Side-chain swaps in a nanobody modelled against an archaeal ArsR-type protein

The target was an archaeal protein containing an ArsR-type helix-turn-helix domain, and the sequence used may cover only one domain: MDQESIFIEVFGNNPVMKVLDFLITYQSYDYPLTEIAKNSEVSYSTLQTFWNNLEKNKIVIKTRRIGKSDMYKLNTTNPAVKQLIKLDWNLIKGTELESAI

The site consisted mainly of helices and their adjoining loops, with a mix of aromatic, aliphatic and charged side chains. The binder was a 125-residue nanobody with this starting sequence: QVQLQESGGGLVQAGGSLRLSCAASGRTLIIFAMGWYRQAPGKEREFVATILYQEYTYYADSVKGRFTISRDNAKNTVYLQMNSLKPEDTAVYYCAAVGRKSPYRLTSADSYDYWGQGTQVTVSS

Folding the sequences together gives this model.
């Protein structure tokens, strides 16, 4: 039984949050949508219902094309994305403070 | 699935510097956090520093300002630059890594799943 990250614990176990949790966690690499869906534990069809909104708002970016697959990653140059990552960081630090008490 | 190899330890005079390296191999794409711990003779292993994502760092108070952790994702390598070394920094330094999970505590050794063999750092007076 996999344990949820603090991000999912706080914001909920739903498809959008699971995808954001994966992309924040592993932000160093790009992925095709099939791998993003698989690693986020959401269906490909579900991912497609909201992916365009993430791309349209520059939360994610297309990096390259490999064969017929477009590759994507979290857009860490976007100030909104920077704040989202900082929020996750502060949640993680909060668990350290809780342990100290 | 992940193997860690430390290097760069040695003997140095107080006030000197060393740079430790930890190269990760295997399924390195799963790594969320990497960090350094140290264990002096007769003492428990203690947290030194960790780096999350690409750039978020956290340090033990005893090394803050003197040590810098950094990460080279292209080489899957984490570095610990240790400046202004003191005899009390003498210890075996261990590299540790973990994938994302909850609960995760930055300073808890129990949070880390993968460990290197350690590298000895000795600071003489």
């Amino acid at each position: 039984m996999d344990q949820e990250s603090i991000f999912i614990e706080v914001f909920g176990n739903n498809p959008v949050m699971k995808v954001l949790d994966f992309l924040i966690t592993y932000q160093s690499y790009d992925y095709p949508l099939t791998e993003i869906a698989k690693n986020s534990e959401v269906s490909y069809s579900t991912l497609q219902t909201f992916w365009n909104n993430l791309e349209k708002n520059k939360i994610v970016i297309k990096t390259r094309r490999i064969g017929k697959s477009d590759m994507y990653k979290l857009n860490t140059t976007n100030p909104a994305v920077k704040q989202l990552i900082k929020l996750d960081w502060n949640l993680i630090k909060g668990t350290e403070l809780e342990s100290a008490i | 699935q992940v193997q860690l190899q430390e290097s760069g330890g040695g003997l140095v005079q107080a006030g000197g510097s060393l740079r430790l390296s930890c190269a990760a191999s295997g399924r390195t794409l799963i790594i969320f956090a990497m960090g350094w711990y140290r264990q002096a003779p007769g003492k428990e292993r203690e947290f030194v520093a960790t780096i999350l994502y690409q750039e978020y760092t956290y340090y033990a108070d005893s090394v803050k300002g003197r040590f810098t952790i950094s990460r080279d994702n292209a080489k899957n390598t984490v570095y610990l630059q240790m400046n202004s070394l003191k005899p009390e920094d003498t210890a075996v330094y261990y590299c540790a890594a973990v994938g994302r999970k909850s609960p995760y505590r930055l300073t808890s050794a129990d949070s880390y799943d993968y460990w290197g063999q350690g590298t000895q750092v000795t600071v003489s007076s």

All structures and binding outcomes were predicted by computer rather than measured. Residues are numbered sequentially along each chain, not by an antibody scheme, and CDR1 to CDR3 are the binder's recognition loops. Each mutant was compared with the template, the best design so far.

The CDR2 swap p.Tyr53Gly made the modelled interaction far weaker. Tyr53 had rested against target Ile24, Thr25, Gln27 and Ile85 and hydrogen-bonded to Asp88. The mutant could not be placed reliably, probably because glycine offered neither a ring nor a hydroxyl.

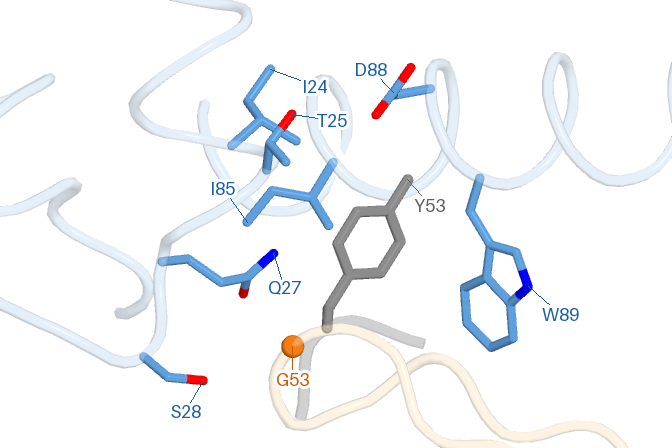
The p.Tyr53Gly swap, with the old side chain in gray, the new residue in orange and target residues, including Ile24, Thr25 and Asp88, in blue. The close-ups each come from a single predicted structure, whose polar contacts are dashed; only those that persist from model to model count as bonds in the text.

A mutant combining p.Tyr53Leu with the CDR3 swaps p.Ser102Gln and p.Arg105Phe was much less likely to bind, by the model. Ser102 had only grazed target Gln3, while Arg105 had hydrogen-bonded to target Ser99. Leucine and phenylalanine cannot form side-chain hydrogen bonds, but with no dependable structure, the loss could not be assigned to one swap.

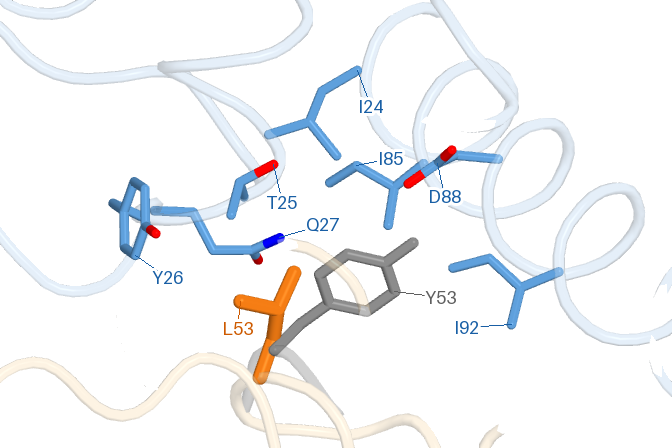
The p.Tyr53Leu swap overlaid on the template's pose, near target Ile24, Thr25 and Asp88.

With p.Tyr56Gln in CDR2, the modelled interaction weakened. Tyr56 had lain against target Ile85, Lys86 and Trp89. The mutant's position was uncertain, but a flexible amide probably covered this largely nonpolar patch less well than a ring.

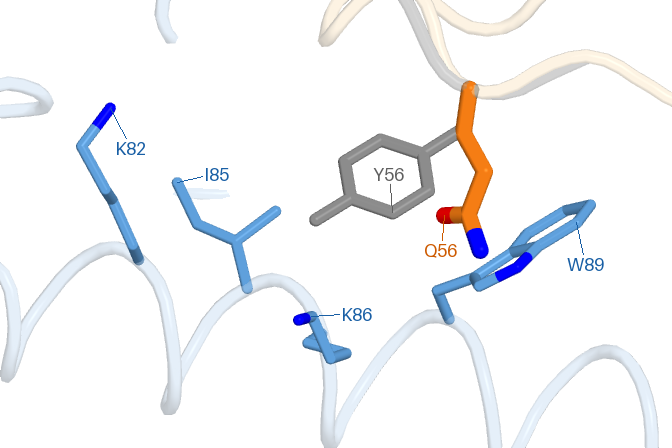
The p.Tyr56Gln swap overlaid on the template's pose, beside target Ile85, Lys86 and Trp89.

Together, p.Tyr53Thr, p.Tyr56Phe and p.Tyr104Gln made binding less likely, by the model. No reliable arrangement emerged. Phenylalanine kept a ring, and Tyr104 in CDR3 had bonded to target Thr95 through its backbone, which glutamine could also do. The short threonine was therefore a plausible cause, though not isolated.

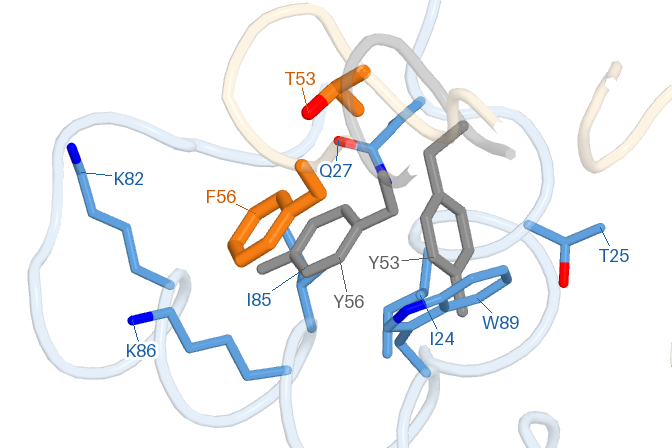
The p.Tyr56Phe and p.Tyr53Thr swaps, with target Ile24, Thr25, Ile85 and Trp89.

The modelled interaction became far weaker with p.Tyr53Trp, p.Gln54Arg and p.Pro103Gly. Gln54 had brushed target Ser28, and Pro103 in CDR3 had no consistent partner. Adjacent, larger side chains may have crowded CDR2, but the predicted complex was too uncertain to tell.

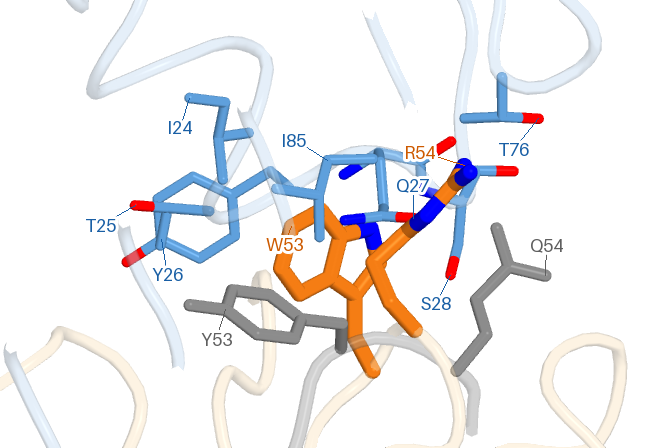
The p.Tyr53Trp and p.Gln54Arg swaps overlaid on the template's pose, near target Thr25, Gln27 and Ser28.

On its own, p.Tyr53Lys left the nanobody much less likely to bind, by the model. Lysine could in principle have paired with target Asp88, yet no convincing complex formed. A complementary charge apparently could not replace the ring lying against target Ile24, Thr25 and Gln27.

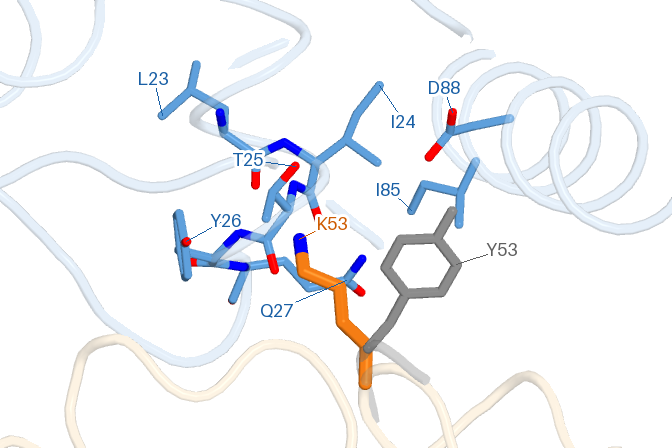
The p.Tyr53Lys swap overlaid on the template's pose, with target Ile24, Gln27 and Asp88.

The CDR3 swap p.Pro103Ser strengthened the modelled interaction, and this mutant became the template. Neither residue touched the target consistently. Elsewhere, binder Leu106 gained contact with target Glu96, while binder Asn73 and Tyr104 lost their hydrogen bonds to target Ser28 and Thr95, and binder Arg105 stopped resting on target Ser99. Removing proline's backbone constraint may have let the loop settle differently, but the contacts did not clearly explain the gain.

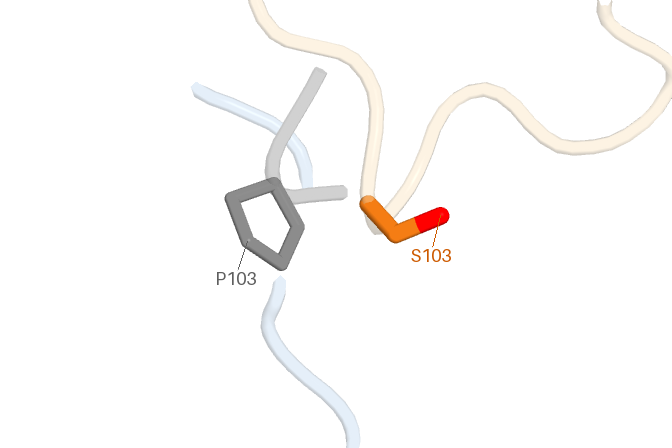
The p.Pro103Ser swap, with the earlier binder overlaid on the new pose and no target residue near enough to draw.

Combining p.Leu29Ser in CDR1 with p.Ser102Gly and p.Thr107Ser in CDR3 made binding more likely, by the model, and all three were carried forward. Ser29 lay against target Tyr29, a contact Leu29 had made at the start but no longer held steadily. Gly102, like the serine before it, only skimmed target Gln3, Glu4 and Ser5. Ser107 kept threonine's hydrogen bond to target Glu96 and traded its packing there for a backbone hydrogen bond. Smaller residues may have eased the loops' approach, although their contributions were not separated.

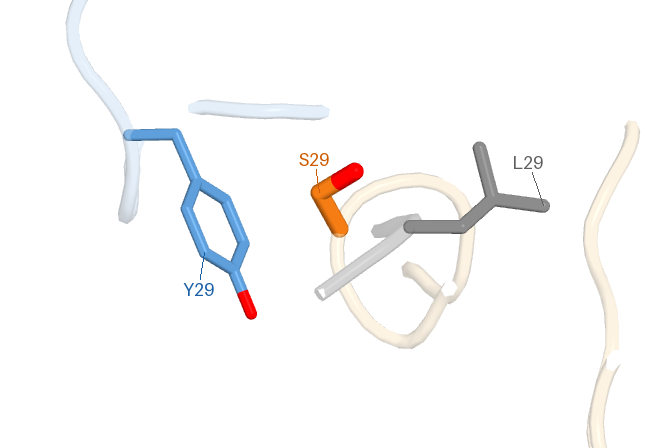
The p.Leu29Ser swap beside target Tyr29.

Introduced alone, p.Tyr53Trp greatly weakened the modelled interaction. Tryptophan contacted target Ile24, Gln27 and Ile85 and bonded to the Ile24 backbone, but gave up Thr25 and the Asp88 hydrogen bond. Among other changes, binder Gln54 lost a hydrogen bond to target Ser28, and binder Tyr104 left target Ile92. An aromatic ring thus seemed insufficient without tyrosine's shape and hydroxyl.

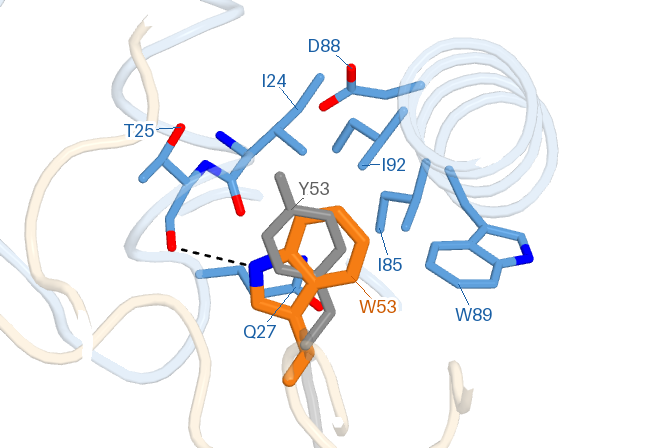
The p.Tyr53Trp swap among target Ile24, Gln27, Ile85 and Asp88.

The mutant carrying p.Tyr56Ile, p.Lys101His and p.Gly102His was far less likely to bind, by the model. In the template, Tyr56 touched target Ile85 and Trp89, while Lys101 in CDR3 formed salt bridges with target Asp21 and Asp88. Histidine, shorter and mostly neutral, would probably replace lysine poorly, and it added bulk at position 102. No trustworthy structure was available to distinguish these effects from the loss of the tyrosine ring.

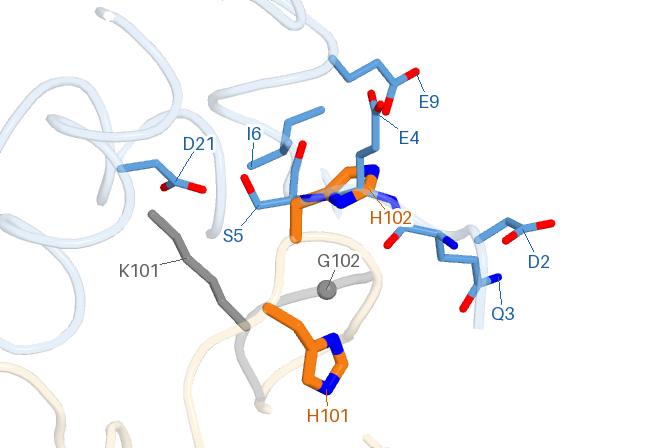
The p.Gly102His and p.Lys101His swaps overlaid on the template's pose, near target Gln3, Ser5 and Asp21.

With p.Tyr53Trp and p.Thr57Ser in CDR2 and p.Gly99Thr in CDR3, the modelled interaction got weaker. Trp53 bonded to the backbone of target Ile24 and Thr25, but the Asp88 bond was gone. Position 57 stayed at the edge of target Trp89, and Thr99 lost glycine's backbone hydrogen bond to target Tyr26. The decline was smaller than with tryptophan alone, suggesting some compensation by the accompanying swaps.

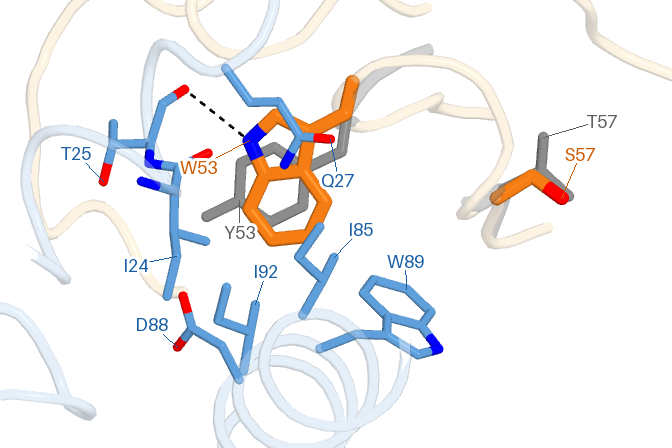
The p.Tyr53Trp and p.Thr57Ser swaps, with target Ile24, Thr25, Asp88 and Trp89.

By the model, p.Gln54Val in CDR2 made binding far less likely. Gln54 had hydrogen-bonded to target Ser28 in this template, and the mutant had no well-defined position on the target. Valine lacks the amide needed for that bond, and its branching may also have disturbed the loop carrying Tyr53.

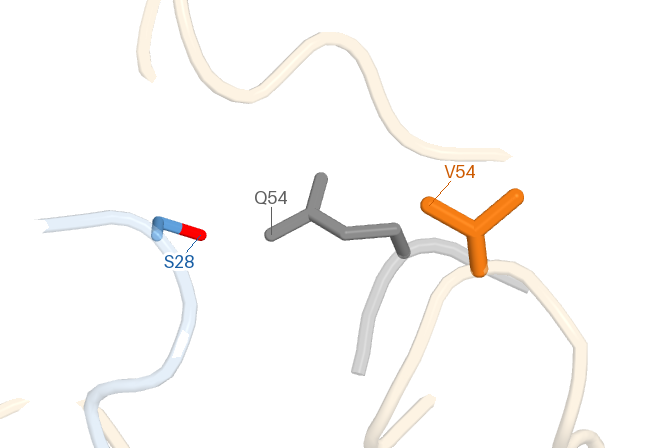
The p.Gln54Val swap beside target Ser28.

Pairing p.Tyr53Trp with p.Thr57Ala gave a much weaker modelled interaction. Trp53 bonded to the backbone of target Thr25 rather than to Asp88, and Ala57 remained marginal to target Trp89. The binder shifted, its Gln54 losing target Ser28 and its Lys101 losing target Ser5 and Thr25. Tryptophan's effect alone could plausibly account for the outcome.

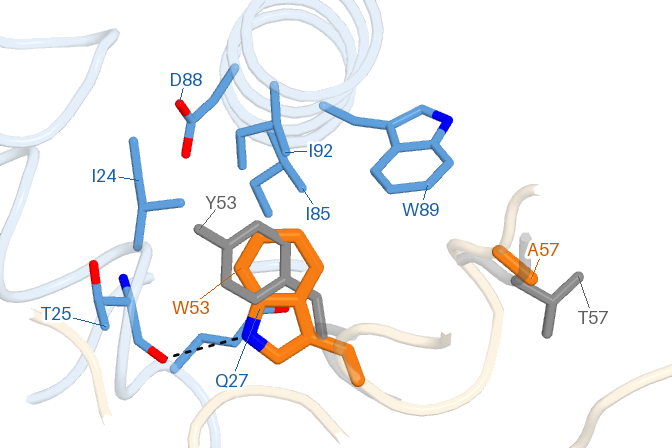
The p.Tyr53Trp and p.Thr57Ala swaps, with target Thr25, Asp88 and Trp89.

Pairing p.Ile30Arg in CDR1 with p.Lys101Arg gave a stronger modelled interaction, and both entered the template. Arg30, like isoleucine, scarcely reached target Tyr26. Arg101 kept the salt bridge to target Asp21, gave up Asp88, Ser5 and Thr25, and instead lay against Phe22 and Tyr26 while bonding to the Asn39 backbone. Binder Leu106 also gained a backbone hydrogen bond to target Glu96. Arginine's flat, charged end suits an acid flanked by aromatic rings, making position 101 the likelier contributor, although neither swap was tested alone.

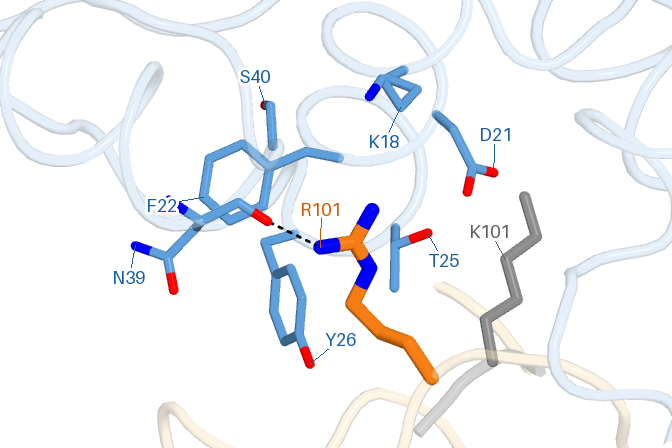
The p.Lys101Arg swap among target Asp21, Phe22, Tyr26 and Asn39.

The CDR3 swaps p.Gly99Thr and p.Gly102Ser made the nanobody less likely to bind, by the model. Where the glycines had made only glancing contact, Thr99 formed a backbone hydrogen bond to target Tyr26 and Ser102 bonded to the backbone of target Gln3. However, binder Leu106 and Ser107 lost their backbone bonds to target Glu96, so the local gains may have come at the expense of the rest of the loop.

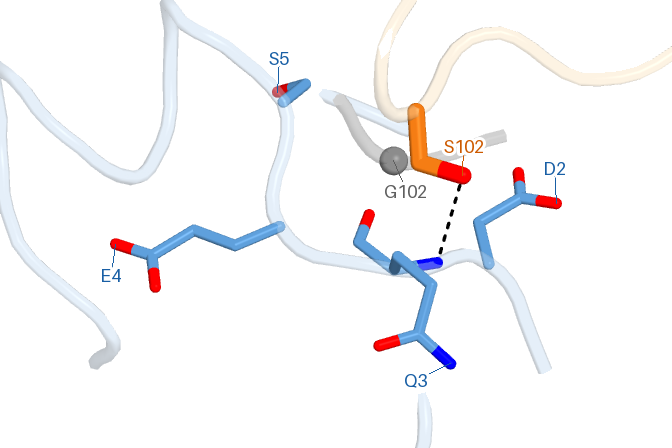
The p.Gly102Ser swap near target Asp2, Gln3, Glu4 and Ser5.

Repeated on the newer template, p.Tyr53Trp, p.Thr57Ser and p.Gly99Thr weakened the modelled interaction. Trp53 reached target Ile85 and Ile92 and bonded to the Ile24 and Thr25 backbone, but again missed Asp88. Ser57 changed little, and the Thr99 backbone bonded to target Tyr26. Binder Tyr104 and Leu106 both lost target Ile92, and Leu106 also lost target Trp89, suggesting that the new contacts displaced useful CDR3 packing.

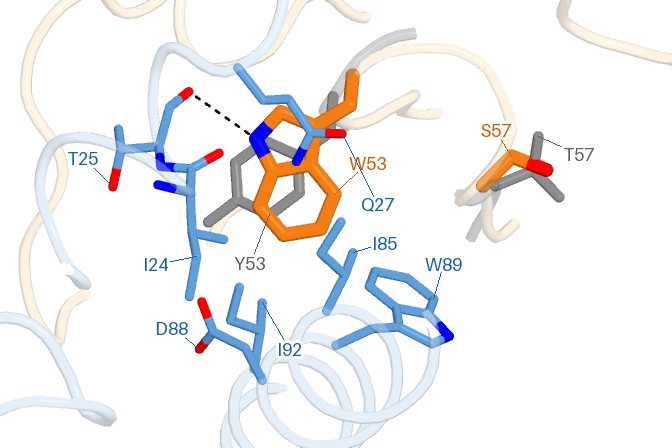
The p.Tyr53Trp and p.Thr57Ser swaps, with target Ile85, Asp88, Trp89 and Ile92.

The best design carried p.Leu29Ser, p.Ile30Arg, p.Lys101Arg, p.Ser102Gly, p.Pro103Ser and p.Thr107Ser. Its modelled interaction was far stronger than that of the starting nanobody, and its interface was predicted with moderate confidence. Its sequence was: QVQLQESGGGLVQAGGSLRLSCAASGRTSRIFAMGWYRQAPGKEREFVATILYQEYTYYADSVKGRFTISRDNAKNTVYLQMNSLKPEDTAVYYCAAVGRRGSYRLSSADSYDYWGQGTQVTVSS

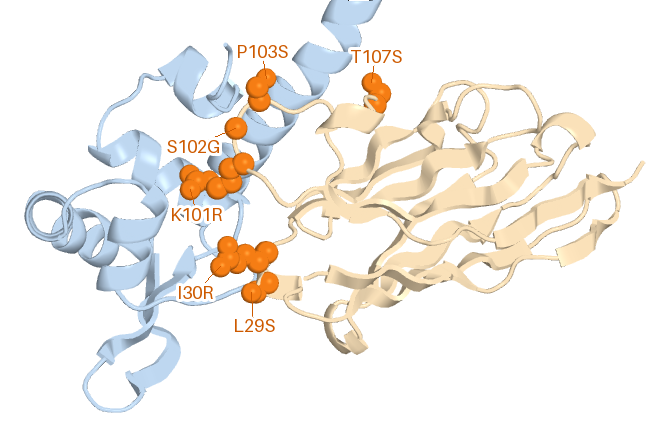
The final complex, with the target in pale blue, the binder in pale orange and side chains that differ from the start as orange spheres.

Overall, the predictions favored a binder that kept its CDR2 chemistry: tyrosine at 53 to span target Ile24, Thr25 and Asp88, glutamine at 54 to bond with target Ser28, and an aromatic ring at 56 against target Ile85 and Trp89. Binder Leu52, Tyr58 and Leu106, never varied, completed the nonpolar cover of target Trp89. In CDR3, they favored arginine at 101 beside target Asp21, Phe22 and Tyr26, serine over proline at 103, and small residues at 102 and 107, with the loop backbone bonded to target Glu96. Of these CDR3 preferences, only that at 103 was isolated, and the CDR1 residues Ser29 and Arg30 also arrived with other swaps. The predictions argued against replacing Tyr53, even with tryptophan, against valine at 54, and against enlarging the glycines at 99 and 102 together, even when doing so added local contacts.